Target: arylesterase from Bacillota

Target sequence: MKIICFGDSLTFGYQVSREDKWHVIAATKTGIQLVNRGVSGDTTVGMLKRIQRQVFQAKPDGMILMGGYNDIFFNRSWEQAAENLAAMVDQSRAKGIQVFVAIPPPIHLPVTFKEGGEMVDFEKAAVMIADYCQWLRDYTTSSQLFTLDFSAAGDWRDNDLYLDGIHQSPAGHRLMADQVIDFLDKTGIAK

Starting binder sequence: SSAMENIQKAYDKAAKGQLTADDLHNLFNKVKDKQSPKVNAGLLKVLQEYGKQNEEARVYLKFLKGFDPKSKDAFKKLYFLAQLLAI

Predicted structure:
Amino acid sequence: MKIICFGDSLTFGYQVSREDKWHVIAATKTGIQLVNRGVSGDTTVGMLKRIQRQVFQAKPDGMILMGGYNDIFFNRSWEQAAENLAAMVDQSRAKGIQVFVAIPPPIHLPVTFKEGGEMVDFEKAAVMIADYCQWLRDYTTSSQLFTLDFSAAGDWRDNDLYLDGIHQSPAGHRLMADQVIDFLDKTGIAK
Amino acid sequence: SSAMENIQKAYDKAAKGQLTADDLHNLFNKVKDKQSPKVNAGLLKVLQEYGKQNEEARVYLKFLKGFDPKSKDAFKKLYFLAQLLAI
């Protein structure tokens, strides 16, 4: 079974060694092939541009789809990110790909870097992220989609789970991996 | 110096549209112990070249109008933008 992890830096595993990345840990533990197609800095617009080449042509059994935070950081509406995410879900399902929509871990404002950060209003971004993640929960429920909610377990107020309040540390990646392992086991899809 | 060589390599990749956000952030990590007005000016040029094909970078660069590579905060401001672009 092959699952593509499609997303941004939270999928890529920014500044974390390969053996500590959540997709590697989960693949090792489950025996499931998890292919990393994270691109740091990517928006849902950028993801739409590459999904045919990097997902559909590979003909995976499934996809863990996680994105939209960079759209919000670039001061785009979270509603536009939501529309683009839904379009990727629809396109992937039309190709026979099982879509697992992931809700990313929250940002953690107390440790979010703010040097020169007056150009980016991270407090406003956190509000938009909360609205976006709530939309993701409502959308996946109403559409009967499998949801991998990274925010649902663990204490994301723990400073040690982050490198910089946005990107996960090795400890944050292990927590994410545990959630992926549990998700794949409980859904029975990988059997 | 090896710092200016790394900056030139990154500039050349950016000019070809081949520099990634990760490459850009890794450049800052490679040169962070060699901060100087010359290094800071070179890093700004790499960011400007990257921004020719990256809308987010173009928007963020507008916040650097009046940038002074001699400023105490110069490297930190540029590094912050590179970190934002790698999110």

All structures and effects on binding were predicted by computer rather than measured.

## Step 1: L84Y

The calculation was essentially indifferent to L84Y, so the starting binder remained the working design. In binder helix 5, leucine lay against target V120 and F122. Tyrosine also reached target F113, G116 and M119 and hydrogen-bonded to the G116 backbone. Contacts shifted elsewhere, however, and losses such as the hydrogen bond from binder D22 to target S40 may have offset the gains.

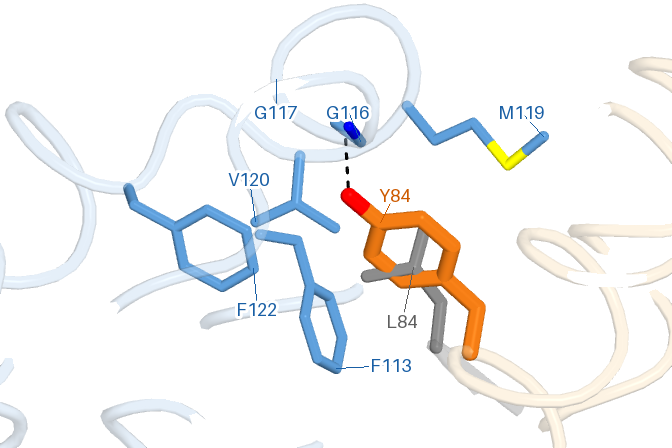
L84Y, with the old side chain in gray, the new one in orange, and target residues including F113, G116, M119, V120 and F122 in blue. These views use one predicted model apiece and draw its polar contacts as dashes; the text goes by what most predictions agree on, which may be fewer bonds.

## Step 2: I87N

I87N was disfavored by the calculation and was dropped. The binder's C-terminal isoleucine nestled among target N70, F73, I166 and H167, while its backbone hydrogen-bonded to target S9 and N70. The asparagine variant could not be placed reliably. A small polar amide was probably a poor substitute for hydrocarbon in these partly hydrophobic surroundings.

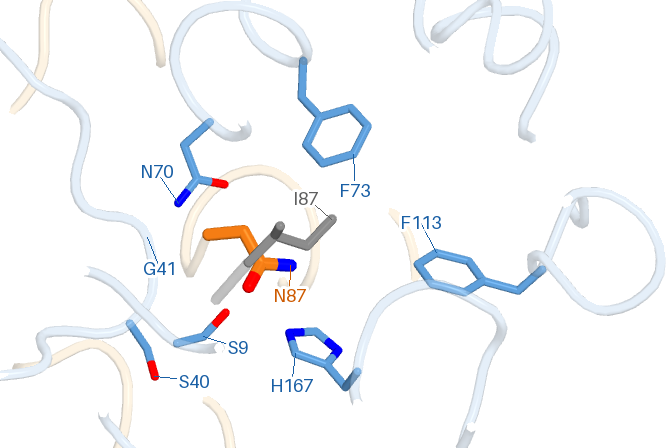
I87N laid onto the working design's pose, near target S9, N70, F73 and H167.

## Step 3: E55Y

E55Y, in binder helix 4, was neither favored nor disfavored, and glutamate stayed. It had formed a salt bridge with target R76, whereas tyrosine leaned on target F74. The charge pair and the aromatic contact appeared to be worth about the same.

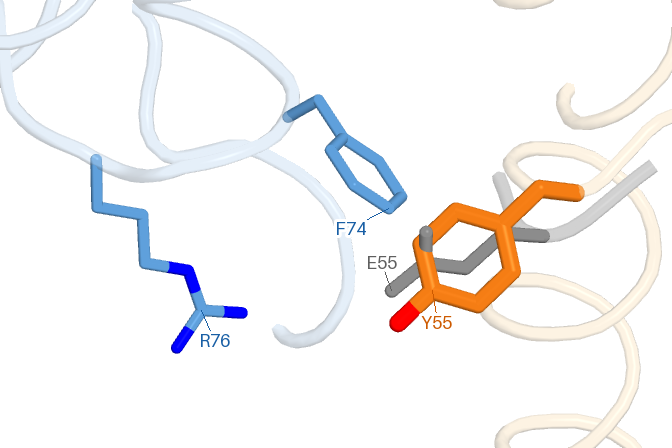
E55Y beside target F74 and R76.

## Step 4: E56K

The calculation favored E56K, which entered the working design. In binder helix 4, glutamate had simply rested on target F74. Lysine preserved that contact and added hydrogen bonds to target N70 and the backbone of target G41. Its amine can donate hydrogen bonds where a carboxylate cannot, which plausibly explained the gain. A salt bridge also appeared between binder K76 and target E115.

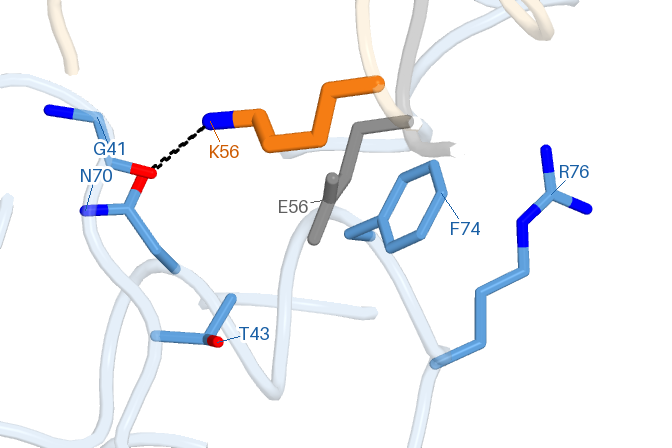
E56K with target G41, N70 and F74.

## Step 5: F63Y

F63Y made little difference to the calculation and was not kept. Both rings, projecting from binder helix 4, lay against target E118 and M119. The added hydroxyl found no hydrogen-bond partner on the target, consistent with the unchanged result.

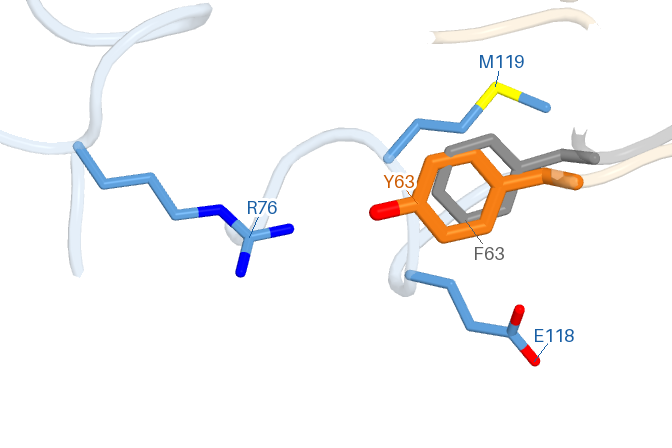
F63Y near target R76, E118 and M119.

## Step 6: I87E

I87E was strongly disfavored, and isoleucine remained. In the working design, its side chain contacted target N70, F73, I166 and H167, and its backbone hydrogen-bonded to target G41 and N70. No dependable arrangement emerged for the glutamate variant. The cost of burying a charge beside the target's F73 and I166 was a likely cause.

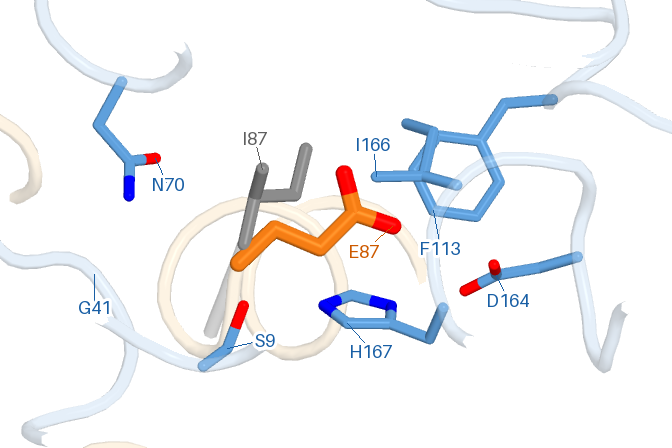
I87E superimposed on the working design's pose, among target S9, G41, N70, I166 and H167.

## Step 7: K56Y

The calculation strongly disfavored K56Y, so lysine was retained. Lysine had hydrogen-bonded to the target's N70 and G41 backbone while lying along its F74. With tyrosine, the modelled complex was too uncertain to assign contacts. A rigid ring presumably could not reproduce the reach of a flexible chain tipped with a charged donor.

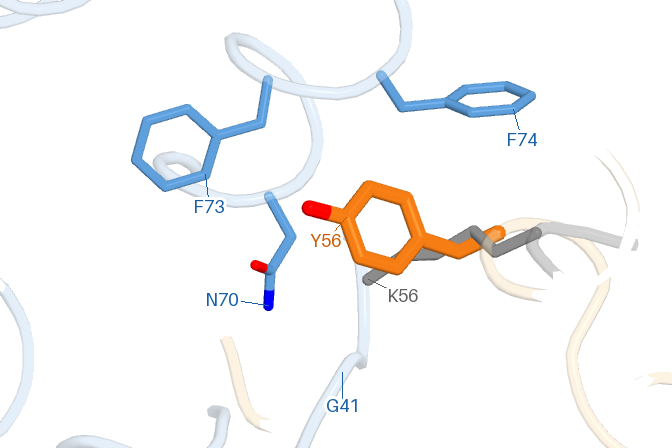
K56Y alongside target G41, N70, F73 and F74.

## Step 8: Q83D

Q83D, in binder helix 5, was disfavored and set aside. Glutamine had rested against target F113, and the aspartate variant had no well-defined placement. Being shorter and charged, aspartate may have covered that ring less well while costing more to remove from water.

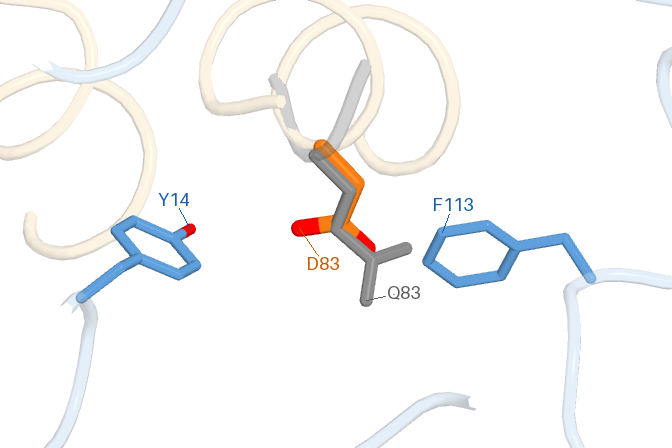
Q83D with target Y14 and F113.

## Step 9: H25V

H25V was strongly favored by the calculation and joined E56K in the working design. Histidine, in binder helix 2, had both touched and hydrogen-bonded to target Y14 and Q15. Valine kept only the packing. Elsewhere, binder F80 lost contact with target M119, and binder I87 stopped packing against target N70. These losses did not explain the gain, though a compact nonpolar side chain may have fitted the target's Y14 ring more comfortably.

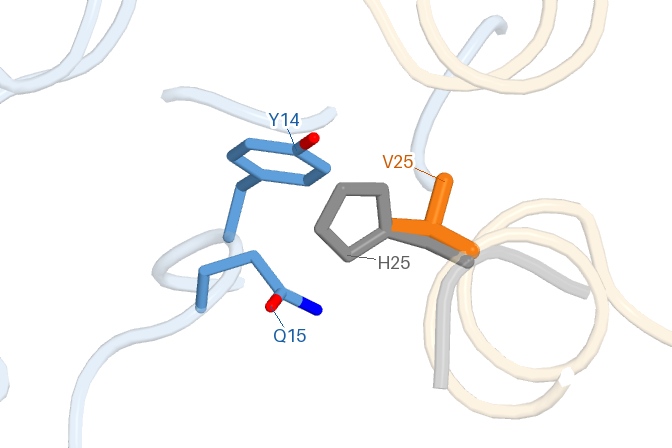
H25V next to target Y14 and Q15.

## Step 10: F63Y

Repeated with binder V25 in place, F63Y was again neither favored nor disfavored, and phenylalanine stayed. Either ring met target E118 and M119. The backbone of binder I87 lost its hydrogen bond to target S9, with no evident effect on the outcome.

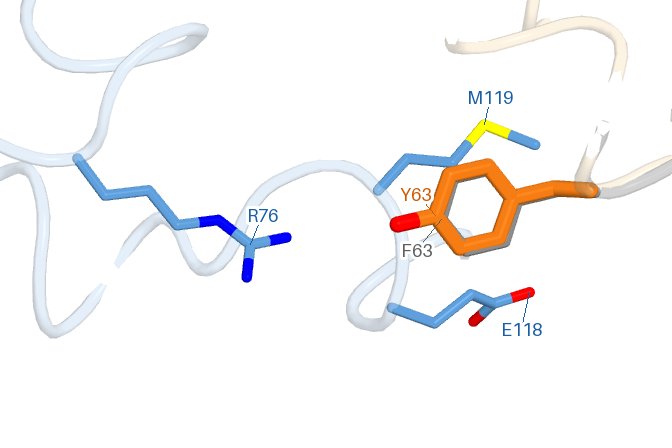
F63Y in the V25 binder, with target R76, E118 and M119.

## Step 11: A21D

A21D was heavily disfavored and went no further. The alanine methyl group, on binder helix 2, sat directly against target S40. The variant's position on the target was uncertain, but there may have been too little room for a larger side chain whose charge needed solvating.

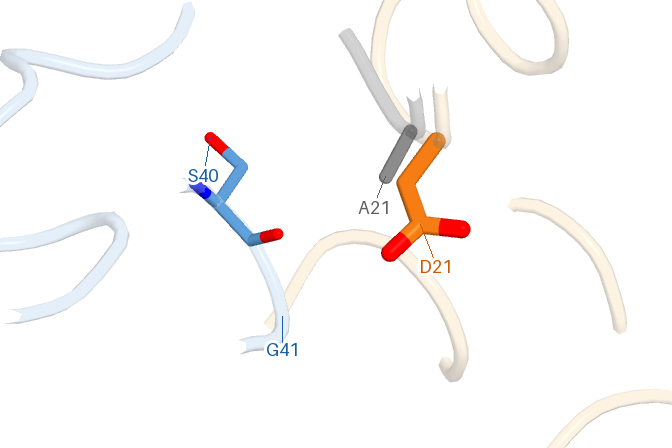
A21D beside target S40 and G41.

## Step 12: A86Q

The calculation strongly disfavored A86Q, and the mutation was discarded. Alanine, in binder helix 5, touched target Y14 and hydrogen-bonded through its backbone to target H167. Glutamine still touched Y14 and gained a hydrogen bond to it, while its backbone bonded to that of target G41 instead.

Binder L64 and F80 picked up contact with target M119, but binder A21 left target S40, and binder N26 and N29 lost their hydrogen bonds to target Q15. The longer side chain seemed to have shifted the binder at the expense of these contacts.

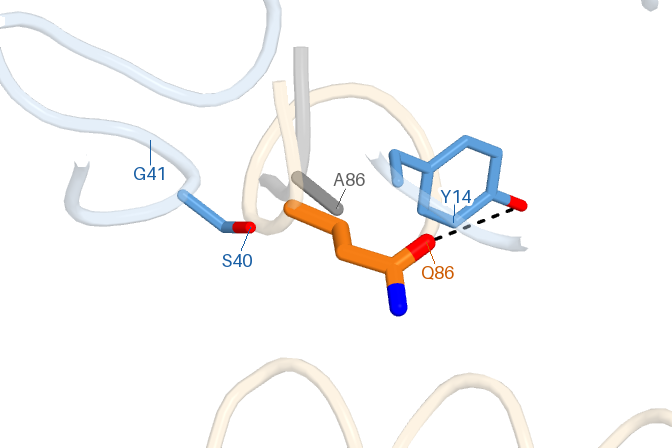
A86Q near target Y14, S40 and G41.

## Step 13: Q48E

Q48E left the prediction about where it was and was not adopted. Neither glutamine nor glutamate at this position in binder helix 3 made lasting contact with the target, so the added charge probably had little to act on.

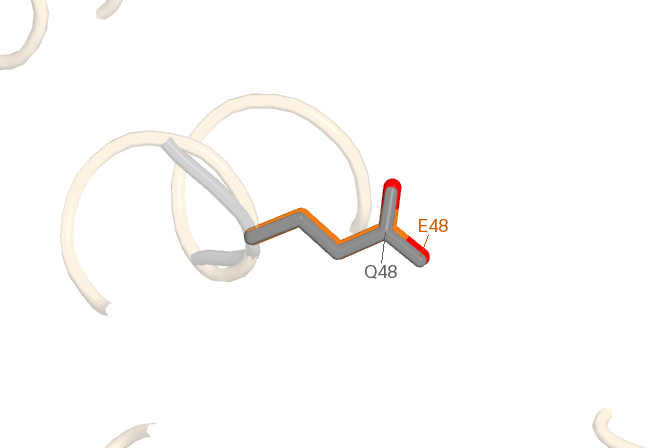
Q48E, with no target residue near enough to be shown.

## Step 14: A21T

A21T was disfavored by the calculation, and alanine was kept. Threonine replaced alanine's packing against target S40 with a hydrogen bond to that residue's backbone, while binder I87 lost its backbone hydrogen bond to target S9. Together with A21D, this suggested that the position tolerated added bulk or polarity poorly.

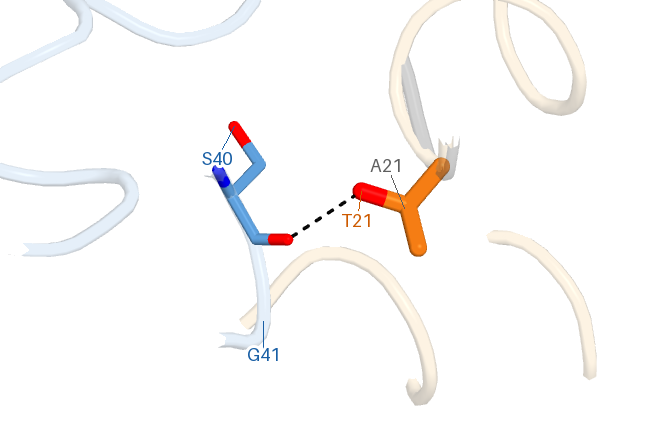
A21T with target S40 and G41.

## Step 15: I87N

On the binder carrying E56K+H25V, I87N was strongly disfavored and again dropped. Isoleucine now lay among target F73, F122, I166 and H167, with backbone hydrogen bonds to target S9, G41 and N70. Asparagine once more gave no trustworthy complex. Since it offered the same backbone groups, the nonpolar side chain was probably needed to seat them.

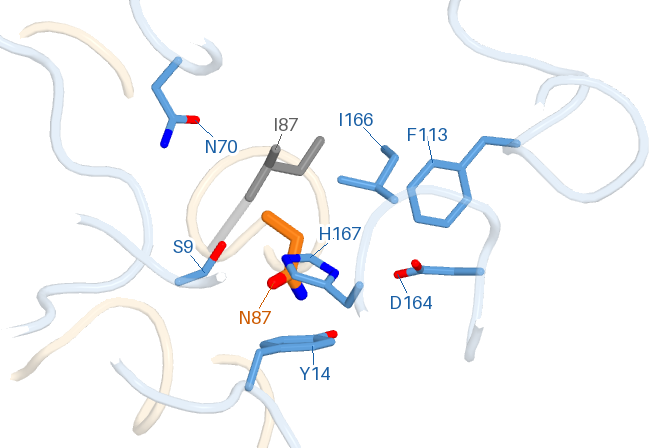
I87N overlaid on the working design's pose, near target S9, N70, I166 and H167.

## Step 16: I87L

The calculation favored I87L, and it was carried into the working design. Leucine preserved the backbone hydrogen bonds to target S9, G41 and N70 and the packing against target F73, F122 and I166, but no longer touched target H167. No new contact accounted for the gain. Unlike asparagine and glutamate, leucine kept the position hydrophobic, and its different branching may have suited the pocket better than isoleucine's.

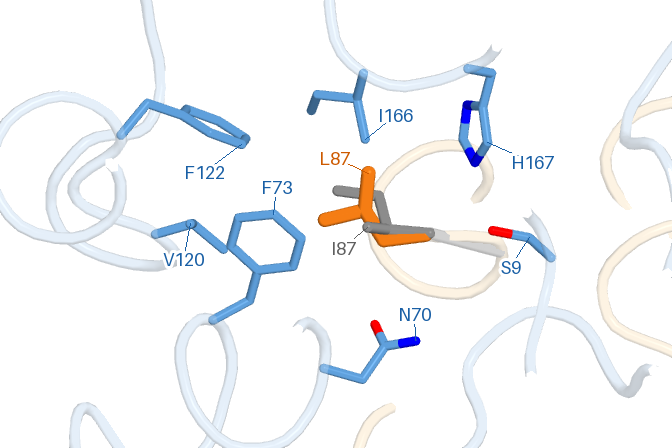
I87L among target S9, N70, F73, F122, I166 and H167.

## The resulting design

The best design of the series carried H25V+E56K+I87L. It was strongly favored over the starting binder, and its interface was predicted with confidence.

Final binder sequence: SSAMENIQKAYDKAAKGQLTADDLVNLFNKVKDKQSPKVNAGLLKVLQEYGKQNEKARVYLKFLKGFDPKSKDAFKKLYFLAQLLAL

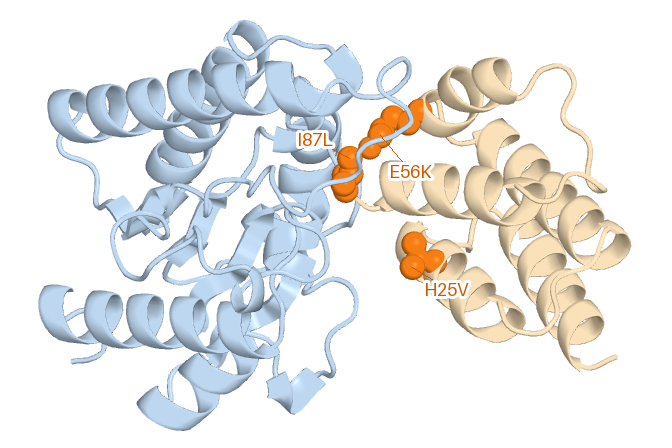
The whole final complex, with the target in pale blue, the binder in pale orange and the side chains of H25V+E56K+I87L as orange spheres.

## What the predictions favored

The predictions favored an aliphatic residue at binder position 87, leucine over isoleucine, set against target F73, F122 and I166 with its backbone hydrogen-bonded to target S9, G41 and N70. At binder position 56 they preferred lysine, which lay along target F74 and reached target G41 and N70. At binder position 25 they preferred compact, nonpolar valine to histidine against target Y14 and Q15. Small alanines fared best of the residues tried at binder positions 21 and 86, facing target S40 and Y14 respectively.

Around these, binder V59, Y60, F63, F80, Q83 and L84 covered a largely hydrophobic target surface including F74, F113, M119, V120 and F122. Binder D22 hydrogen-bonded to target S40, and binder N26 and N29 to target Q15.

The binder changes to avoid, according to the calculation, were asparagine or glutamate at 87, tyrosine at 56, aspartate at 83, and larger polar side chains at 21 or 86. Tyrosine at 55, 63 or 84 offered no clear benefit. An extra hydrogen bond was not by itself a reliable sign of stronger predicted binding, which seemed to depend more on a side chain's size and polarity matching its site.